Designing a minibinder against CGI121

The target is the EKC/KEOPS complex subunit CGI121 from Lipomycetaceae.

Target sequence: MASGLTLRLPQFPHSSVHIGLYTSVTNASMIRRELLSGNTRYSYAFVDPRCVLSLAHVLAAVYRALTDMEAGGMRTRTLSSEIVFAFGGTMNIADTLRRFGINDDSDSLLVVKVDTDQVERSNSVWDDLGEIVQGTSIPATDENIAPLTDVEIVRKNYKIQEGISLDDRSEATKVVSGAIALRGYL

Starting sequence of the 67-residue minibinder: LKNLRPQLYFLFFLFSDDEDEEEAFKRIRKLVKEYKEANGTDYDEEIEEILEEVFREVKKGEFFELI

All structures and binding outcomes here are computed, not measured.

1. What happens to binding with isoleucine in place of Phe64 and histidine in place of Leu66, both in the binder's tail? Predicted binding is reduced, so the starting design remains the baseline. Phe64 rests against target Leu7 and Leu59, whereas Ile64 only grazes target Pro10 and Gln11. The more polar His66 gives up leucine's contact with target Leu5, and binder Ile67 loses its backbone hydrogen bond to target Thr6. The tail seems to loosen, though this variant cannot separate the two edits.

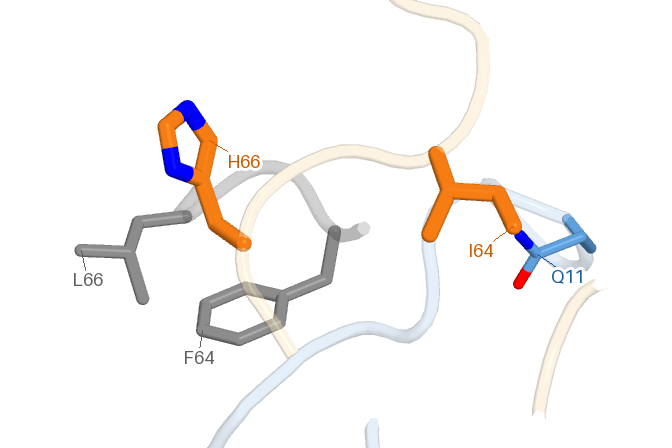
Isoleucine in place of Phe64 and histidine in place of Leu66 near target Gln11, with the old binder laid onto the new pose, old side chains gray, new ones orange and target residues blue. Each close-up shows one of several predicted models, with close polar atoms joined by dashes; the text counts only contacts that most of the models share.

2. Do methionine in place of Phe15 and asparagine in place of Asp18 give better affinity than the baseline has? No, predicted affinity is poorer. In the binder's first helix, Met15 touches target Lys174 just as phenylalanine does. In the following loop, however, neutral Asn18 keeps neither aspartate's salt bridge to target Lys174 nor its hydrogen bond to target Ser170. Binder Glu19 also loses its bridge to that lysine, so lost charge pairing is a plausible cause.

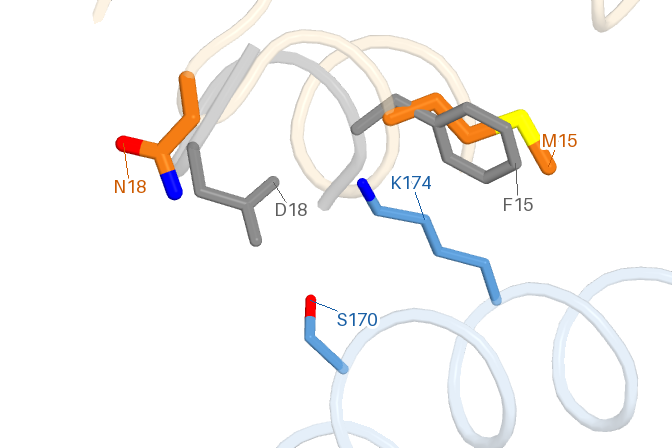
Asparagine in place of Asp18 and methionine in place of Phe15, with target Ser170 and Lys174.

3. Is the variant with methionine in place of Leu4 and tryptophan in place of Tyr9 worth pursuing? Yes, it is predicted to bind better, and both first-helix edits enter the baseline. Met4 keeps the contact with target Leu186 and adds Tyr185. Where tyrosine meets only target Gln11, the broader Trp9 also covers Pro10 and Tyr63, while binder Pro6 settles against target Gln11, Phe12 and Tyr63. Wider packing probably explains the gain, which belongs to the pair.

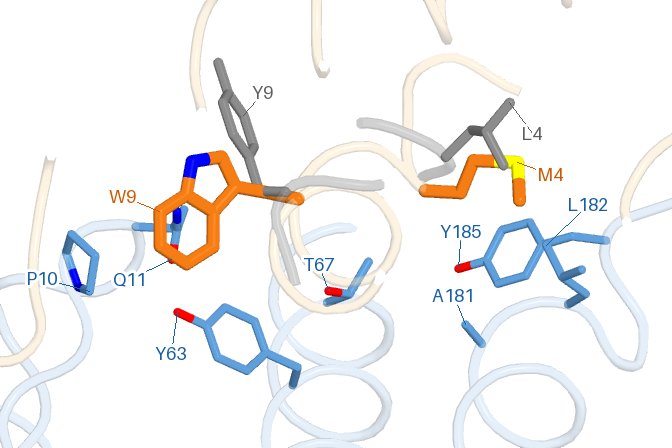
Methionine in place of Leu4 and tryptophan in place of Tyr9, with target residues including Pro10, Gln11, Tyr63 and Tyr185.

4. How does methionine in place of Pro6, in the first helix, affect binding? Predicted binding is greatly reduced. Methionine touches the same target residues as proline, namely Gln11, Phe12, Tyr63 and Thr67, and adds a backbone hydrogen bond to Tyr63. Its neighbours fare less well: binder Gln7 loses a hydrogen bond to target Ala181, and binder Trp9 leaves target Pro10. The longer side chain may disturb their fit, but the contacts do not fully explain so large a drop.

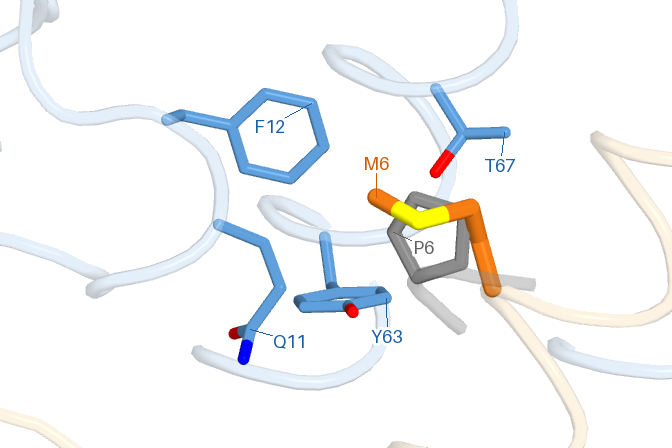
Methionine in place of Pro6, with target Gln11, Phe12, Tyr63 and Thr67.

5. Does glutamate in place of Gln7 improve on the baseline's affinity? No, modelled affinity is far poorer. From the first helix, glutamine hydrogen-bonds to both target Thr67 and the backbone of target Ala181. Glutamate keeps the first bond and touches target Arg64, but lacks the second, and the binder shifts its pose. A likely reason is that glutamine's amide can donate a hydrogen bond to a backbone carbonyl, which a charged carboxylate cannot.

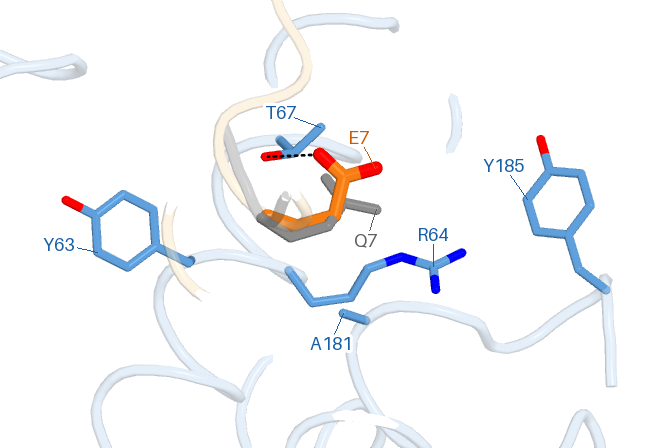
Glutamate in place of Gln7, with target Tyr63, Arg64, Thr67, Ala181 and Tyr185.

6. Is valine in place of Ile67, the binder's last residue, worth pursuing? Not for binding, which is predicted to be about the same, so isoleucine stays. Both residues form a backbone hydrogen bond with target Thr6 and lie against Thr6 and Arg8, and valine also touches target Leu7. A contact made partly through the backbone may explain why one carbon fewer matters little.

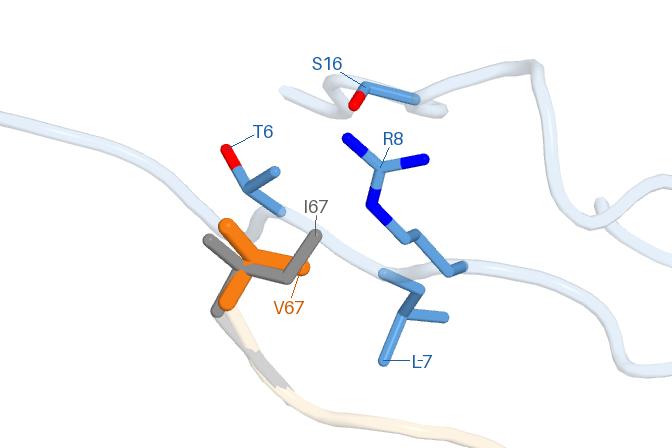
Valine in place of Ile67, with target Thr6, Leu7, Arg8 and Ser16.

7. What is the binding consequence of glycine in place of Gln7 together with lysine in place of Asn39? Computed binding falls sharply. Without a side chain, Gly7 loses both hydrogen bonds and scarcely reaches target Thr67 and Ala181; glycine also tends to destabilize helices. In the second helix, Lys39 still touches target Leu186 but lacks asparagine's bond to its backbone. Either edit could contribute, although variant 5 already shows that position 7 is sensitive.

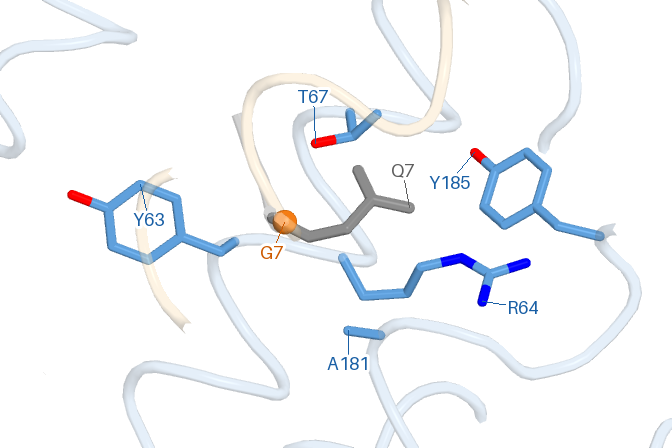
Glycine in place of Gln7, with target residues including Thr67 and Ala181.

8. Does isoleucine in place of Phe10 give better affinity than the baseline has? No, the expected affinity is far poorer. The phenylalanine ring extends from the first helix across Ala56, Leu59, Ala60 and Tyr63 on a target helix. Isoleucine reaches only the last two. Binder Phe63 picks up the other two without rescuing the result, which suggests that this patch needs the reach of a broad ring at position 10 as well as hydrophobicity.

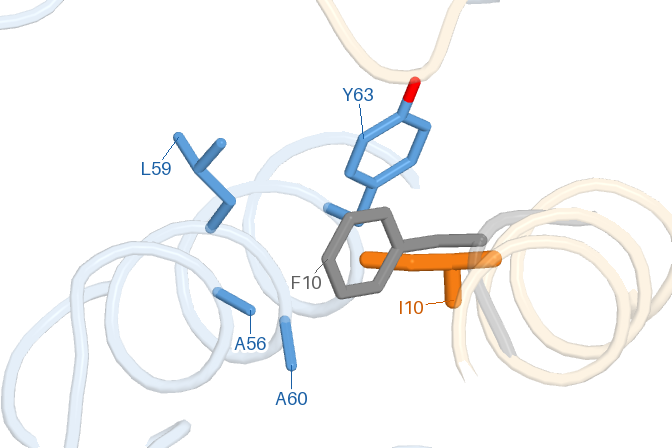
Isoleucine in place of Phe10, with target Ala56, Leu59, Ala60 and Tyr63.

9. Is isoleucine in place of Phe64 worth pursuing on its own? Yes, it is predicted to bind better and joins the baseline. Phe64 now lies against target Leu9, Pro10 and Tyr63, whereas Ile64 meets target Leu7 and Leu9, and binder Leu66 gains target Leu5. The smaller, branched side chain appears to seat the tail better along the target's strand. This casts suspicion on His66 in variant 1, though the baseline there is different.

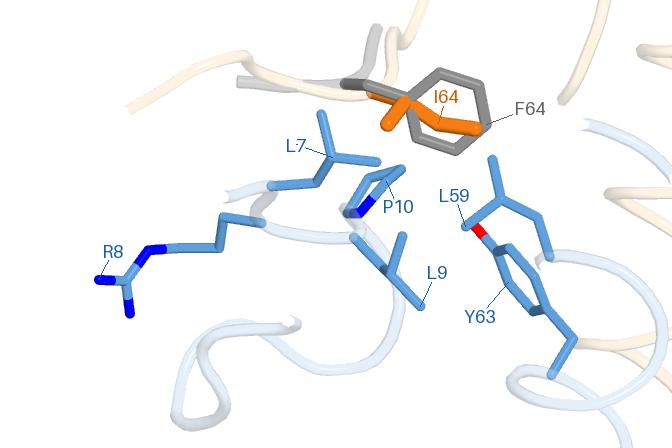
Isoleucine in place of Phe64, with target residues including Leu7, Leu9, Pro10 and Tyr63.

10. What does serine in place of Leu11 do to binding? Modelled binding is greatly reduced. Leucine, in the first helix, covers target Ser177 and Gly178. Serine trades that packing for a hydrogen bond to Ser177, and binder Leu14 comes away from target Thr173 and Lys174. One polar bond apparently cannot replace a snug nonpolar fit against this target helix.

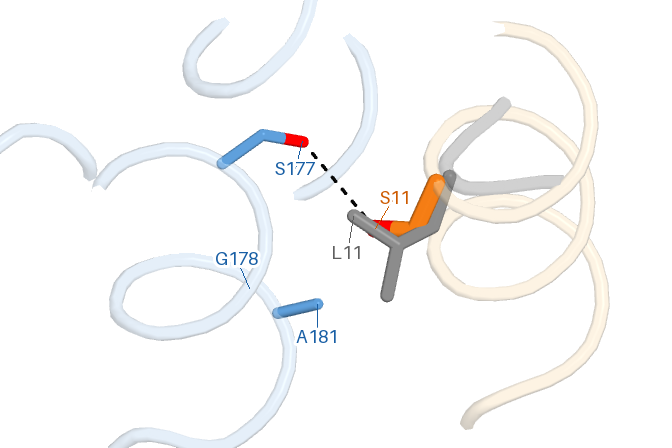
Serine in place of Leu11, with target Ser177, Gly178 and Ala181.

11. Does isoleucine in place of Leu66 raise affinity above the baseline's? No, predicted affinity is about equal, and leucine is kept. Either side chain lets the tail rest on Leu5 and Leu7 of the target's strand. Those leucines seem to accept a hydrophobic partner of this size wherever it branches.

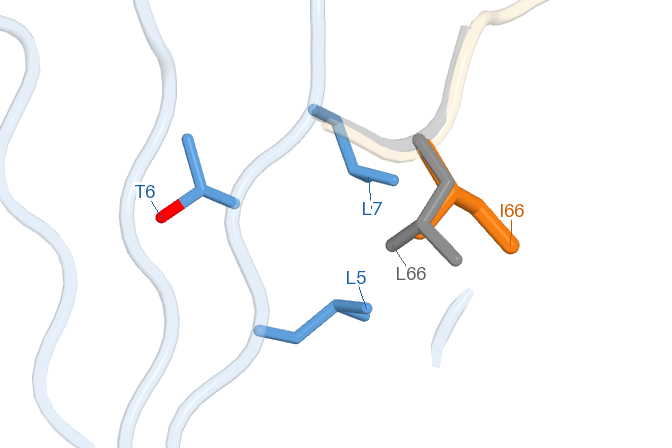
Isoleucine in place of Leu66, with target Leu5, Thr6 and Leu7.

12. Is the variant with arginine in place of Leu11 and tyrosine in place of Leu14 worth pursuing? No, it is predicted to bind far worse. In the baseline's first helix, Leu11 covers target Ser177 and Gly178, and Leu14 covers target Thr173 and Lys174. The variant cannot be placed reliably on the target, so its contacts are unknown. A long, charged arginine may fit poorly where leucine sits, but the pair does not isolate that effect.

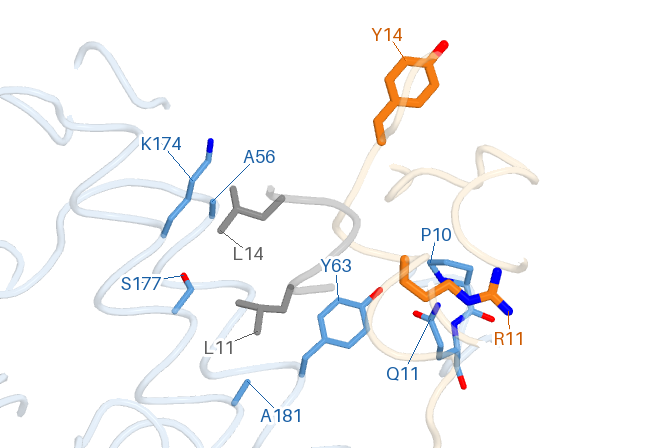
Arginine in place of Leu11 and tyrosine in place of Leu14, laid onto the earlier design's pose, with target residues including Ala56, Lys174, Ser177 and Ala181.

13. How does binding respond to lysine in place of Glu19 and histidine in place of Phe63, both in binder loops? Predicted binding is essentially unaltered, and neither edit is kept. Lys19 loses glutamate's salt bridge to target Lys174 but also escapes the like charge of target Glu171. Binder Asp17 takes up a bridge to Lys174, perhaps compensating, while binder Asp18 loses its bond to target Ser170. Position 63 only brushes the target with either ring.

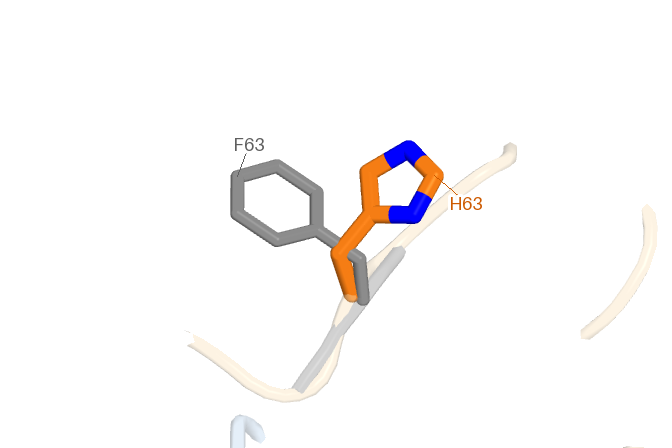
Histidine in place of Phe63, with no target residue close enough to be drawn.

14. Do phenylalanine in place of Leu8 and asparagine in place of Asp18 improve affinity? No, computed affinity is far poorer. Leu8, in the first helix, hardly reaches target Leu182, while Phe8 presses against target Ala181, Leu182 and Tyr185. However, binder Met4 and Val32 lose target Leu186, and Asn18 again gives up target Ser170 and Lys174. Both variants carrying Asn18 fare worse, which implicates the lost charge, though crowding by the new ring may contribute.

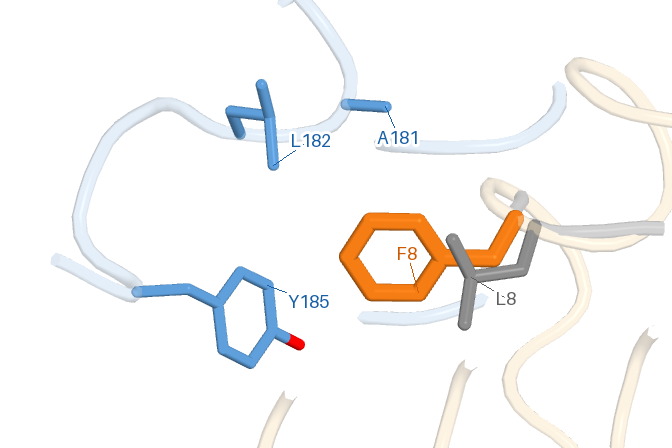
Phenylalanine in place of Leu8, with target Ala181, Leu182 and Tyr185.

15. Are lysine in place of Arg27 and methionine in place of Leu31, both in the second helix, worth pursuing? Not for binding, where the prediction is about unchanged, so the baseline stands. Arginine bridges to target Glu171 but sits near the positive target Lys174; lysine largely withdraws from both, perhaps shedding attraction and repulsion together. Met31 keeps leucine's contact with target Leu182 and adds Gly178, without evident benefit.

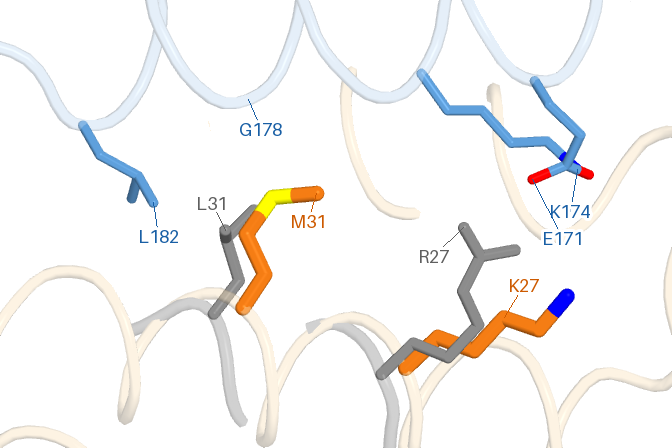
Lysine in place of Arg27 and methionine in place of Leu31, with target Glu171, Lys174, Gly178 and Leu182.

16. What follows for binding from arginine in place of Glu19 and leucine in place of Arg27? Modelled binding is about unaltered, and the baseline stays. Glu19 attracts target Lys174 and repels target Glu171, and Arg19 reverses those relations. It thereby takes over the role of Arg27, whose replacement makes no lasting contact. With opposite target charges so close together, either charge at position 19 seems to bring a cost along with its benefit.

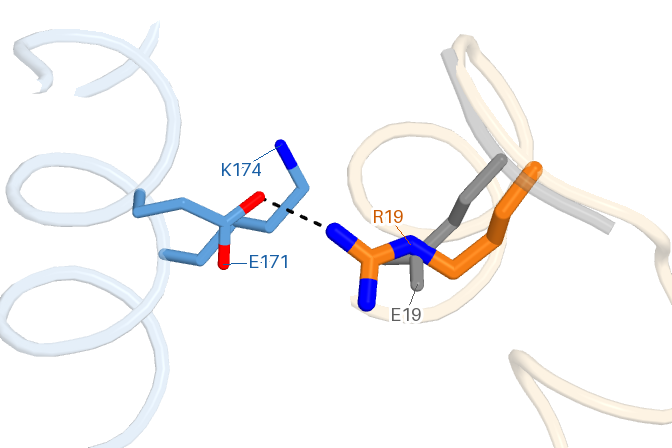
Arginine in place of Glu19, with target Glu171 and Lys174.

17. Does tyrosine in place of Leu14, by itself, give better affinity than the baseline has? No, predicted affinity is about equal, so leucine remains. Tyrosine preserves the contacts with target Thr173 and Lys174 and extends to target Ala56. Since the ring is tolerated here, Arg11 becomes the likelier cause of the large loss in variant 12.

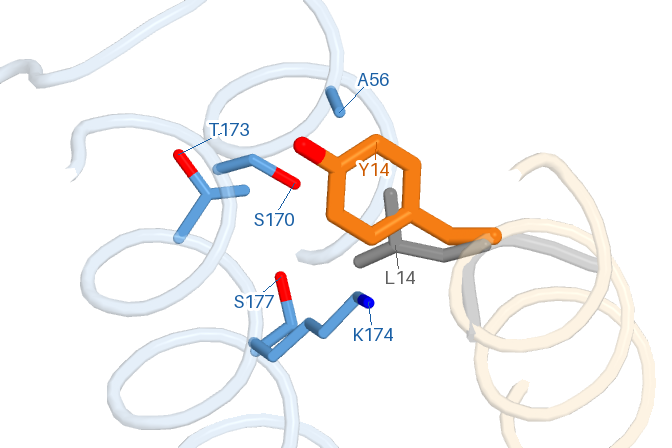
Tyrosine in place of Leu14, with target residues including Ala56, Thr173 and Lys174.

18. Is glutamate in place of Tyr35 worth pursuing? Not for binding, which is expected to be much the same, and the edit is not carried forward. From the second helix, tyrosine lies against target Leu182 and Leu186. Glutamate retains only Leu186, and binder Leu31 also loses Leu182. These contacts with Leu182 therefore appear to contribute little.

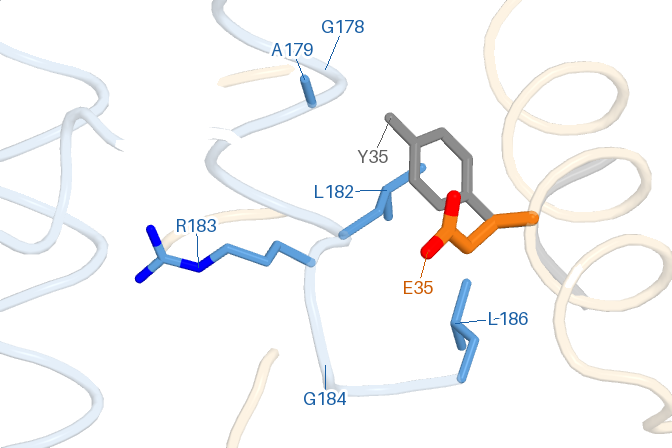
Glutamate in place of Tyr35, with target residues including Leu182, Arg183 and Leu186.

The best design overall is variant 9, with methionine in place of Leu4, tryptophan in place of Tyr9 and isoleucine in place of Phe64. It is predicted to bind better than the starting design, and its interface is modelled with confidence.

Final sequence: LKNMRPQLWFLFFLFSDDEDEEEAFKRIRKLVKEYKEANGTDYDEEIEEILEEVFREVKKGEFIELI

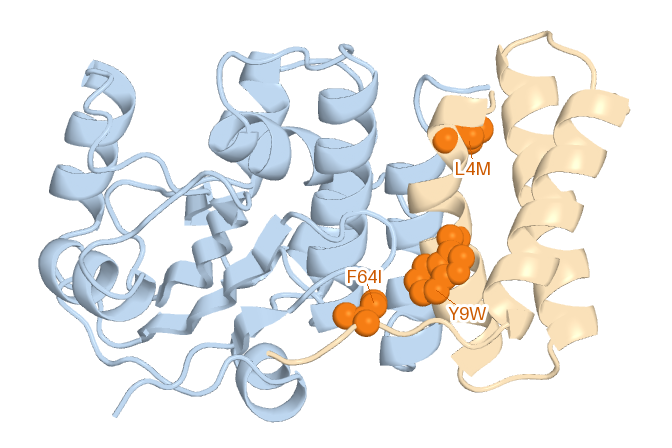
The whole final complex, with the target pale blue, the binder pale orange and side chains that differ from the start as orange spheres.

For this target, the predictions favor a closely fitted first helix on the binder. That means compact proline at position 6, a glutamine amide at 7 linking target Thr67 and Ala181, a phenylalanine ring at 10 across the target helix from Ala56 to Tyr63, and nonpolar leucine at 11 over target Ser177 and Gly178. Methionine at 4 and tryptophan at 9 are favored as a pair. In the binder's tail, aliphatic side chains suit the target's strand: isoleucine at 64, leucine or isoleucine at 66, and isoleucine or valine at 67. Aspartate at 18, paired with target Lys174, looks worth keeping, although it is never edited alone.

The predictions argue against methionine at binder position 6, losing the amide at 7 or the ring at 10, and polar or charged residues at 11, with a more tentative warning against histidine at 66. The edits tried at binder positions 14, 19, 27, 31, 35 and 63 leave predicted binding about the same, so these sites offer room for variation without a demonstrated gain.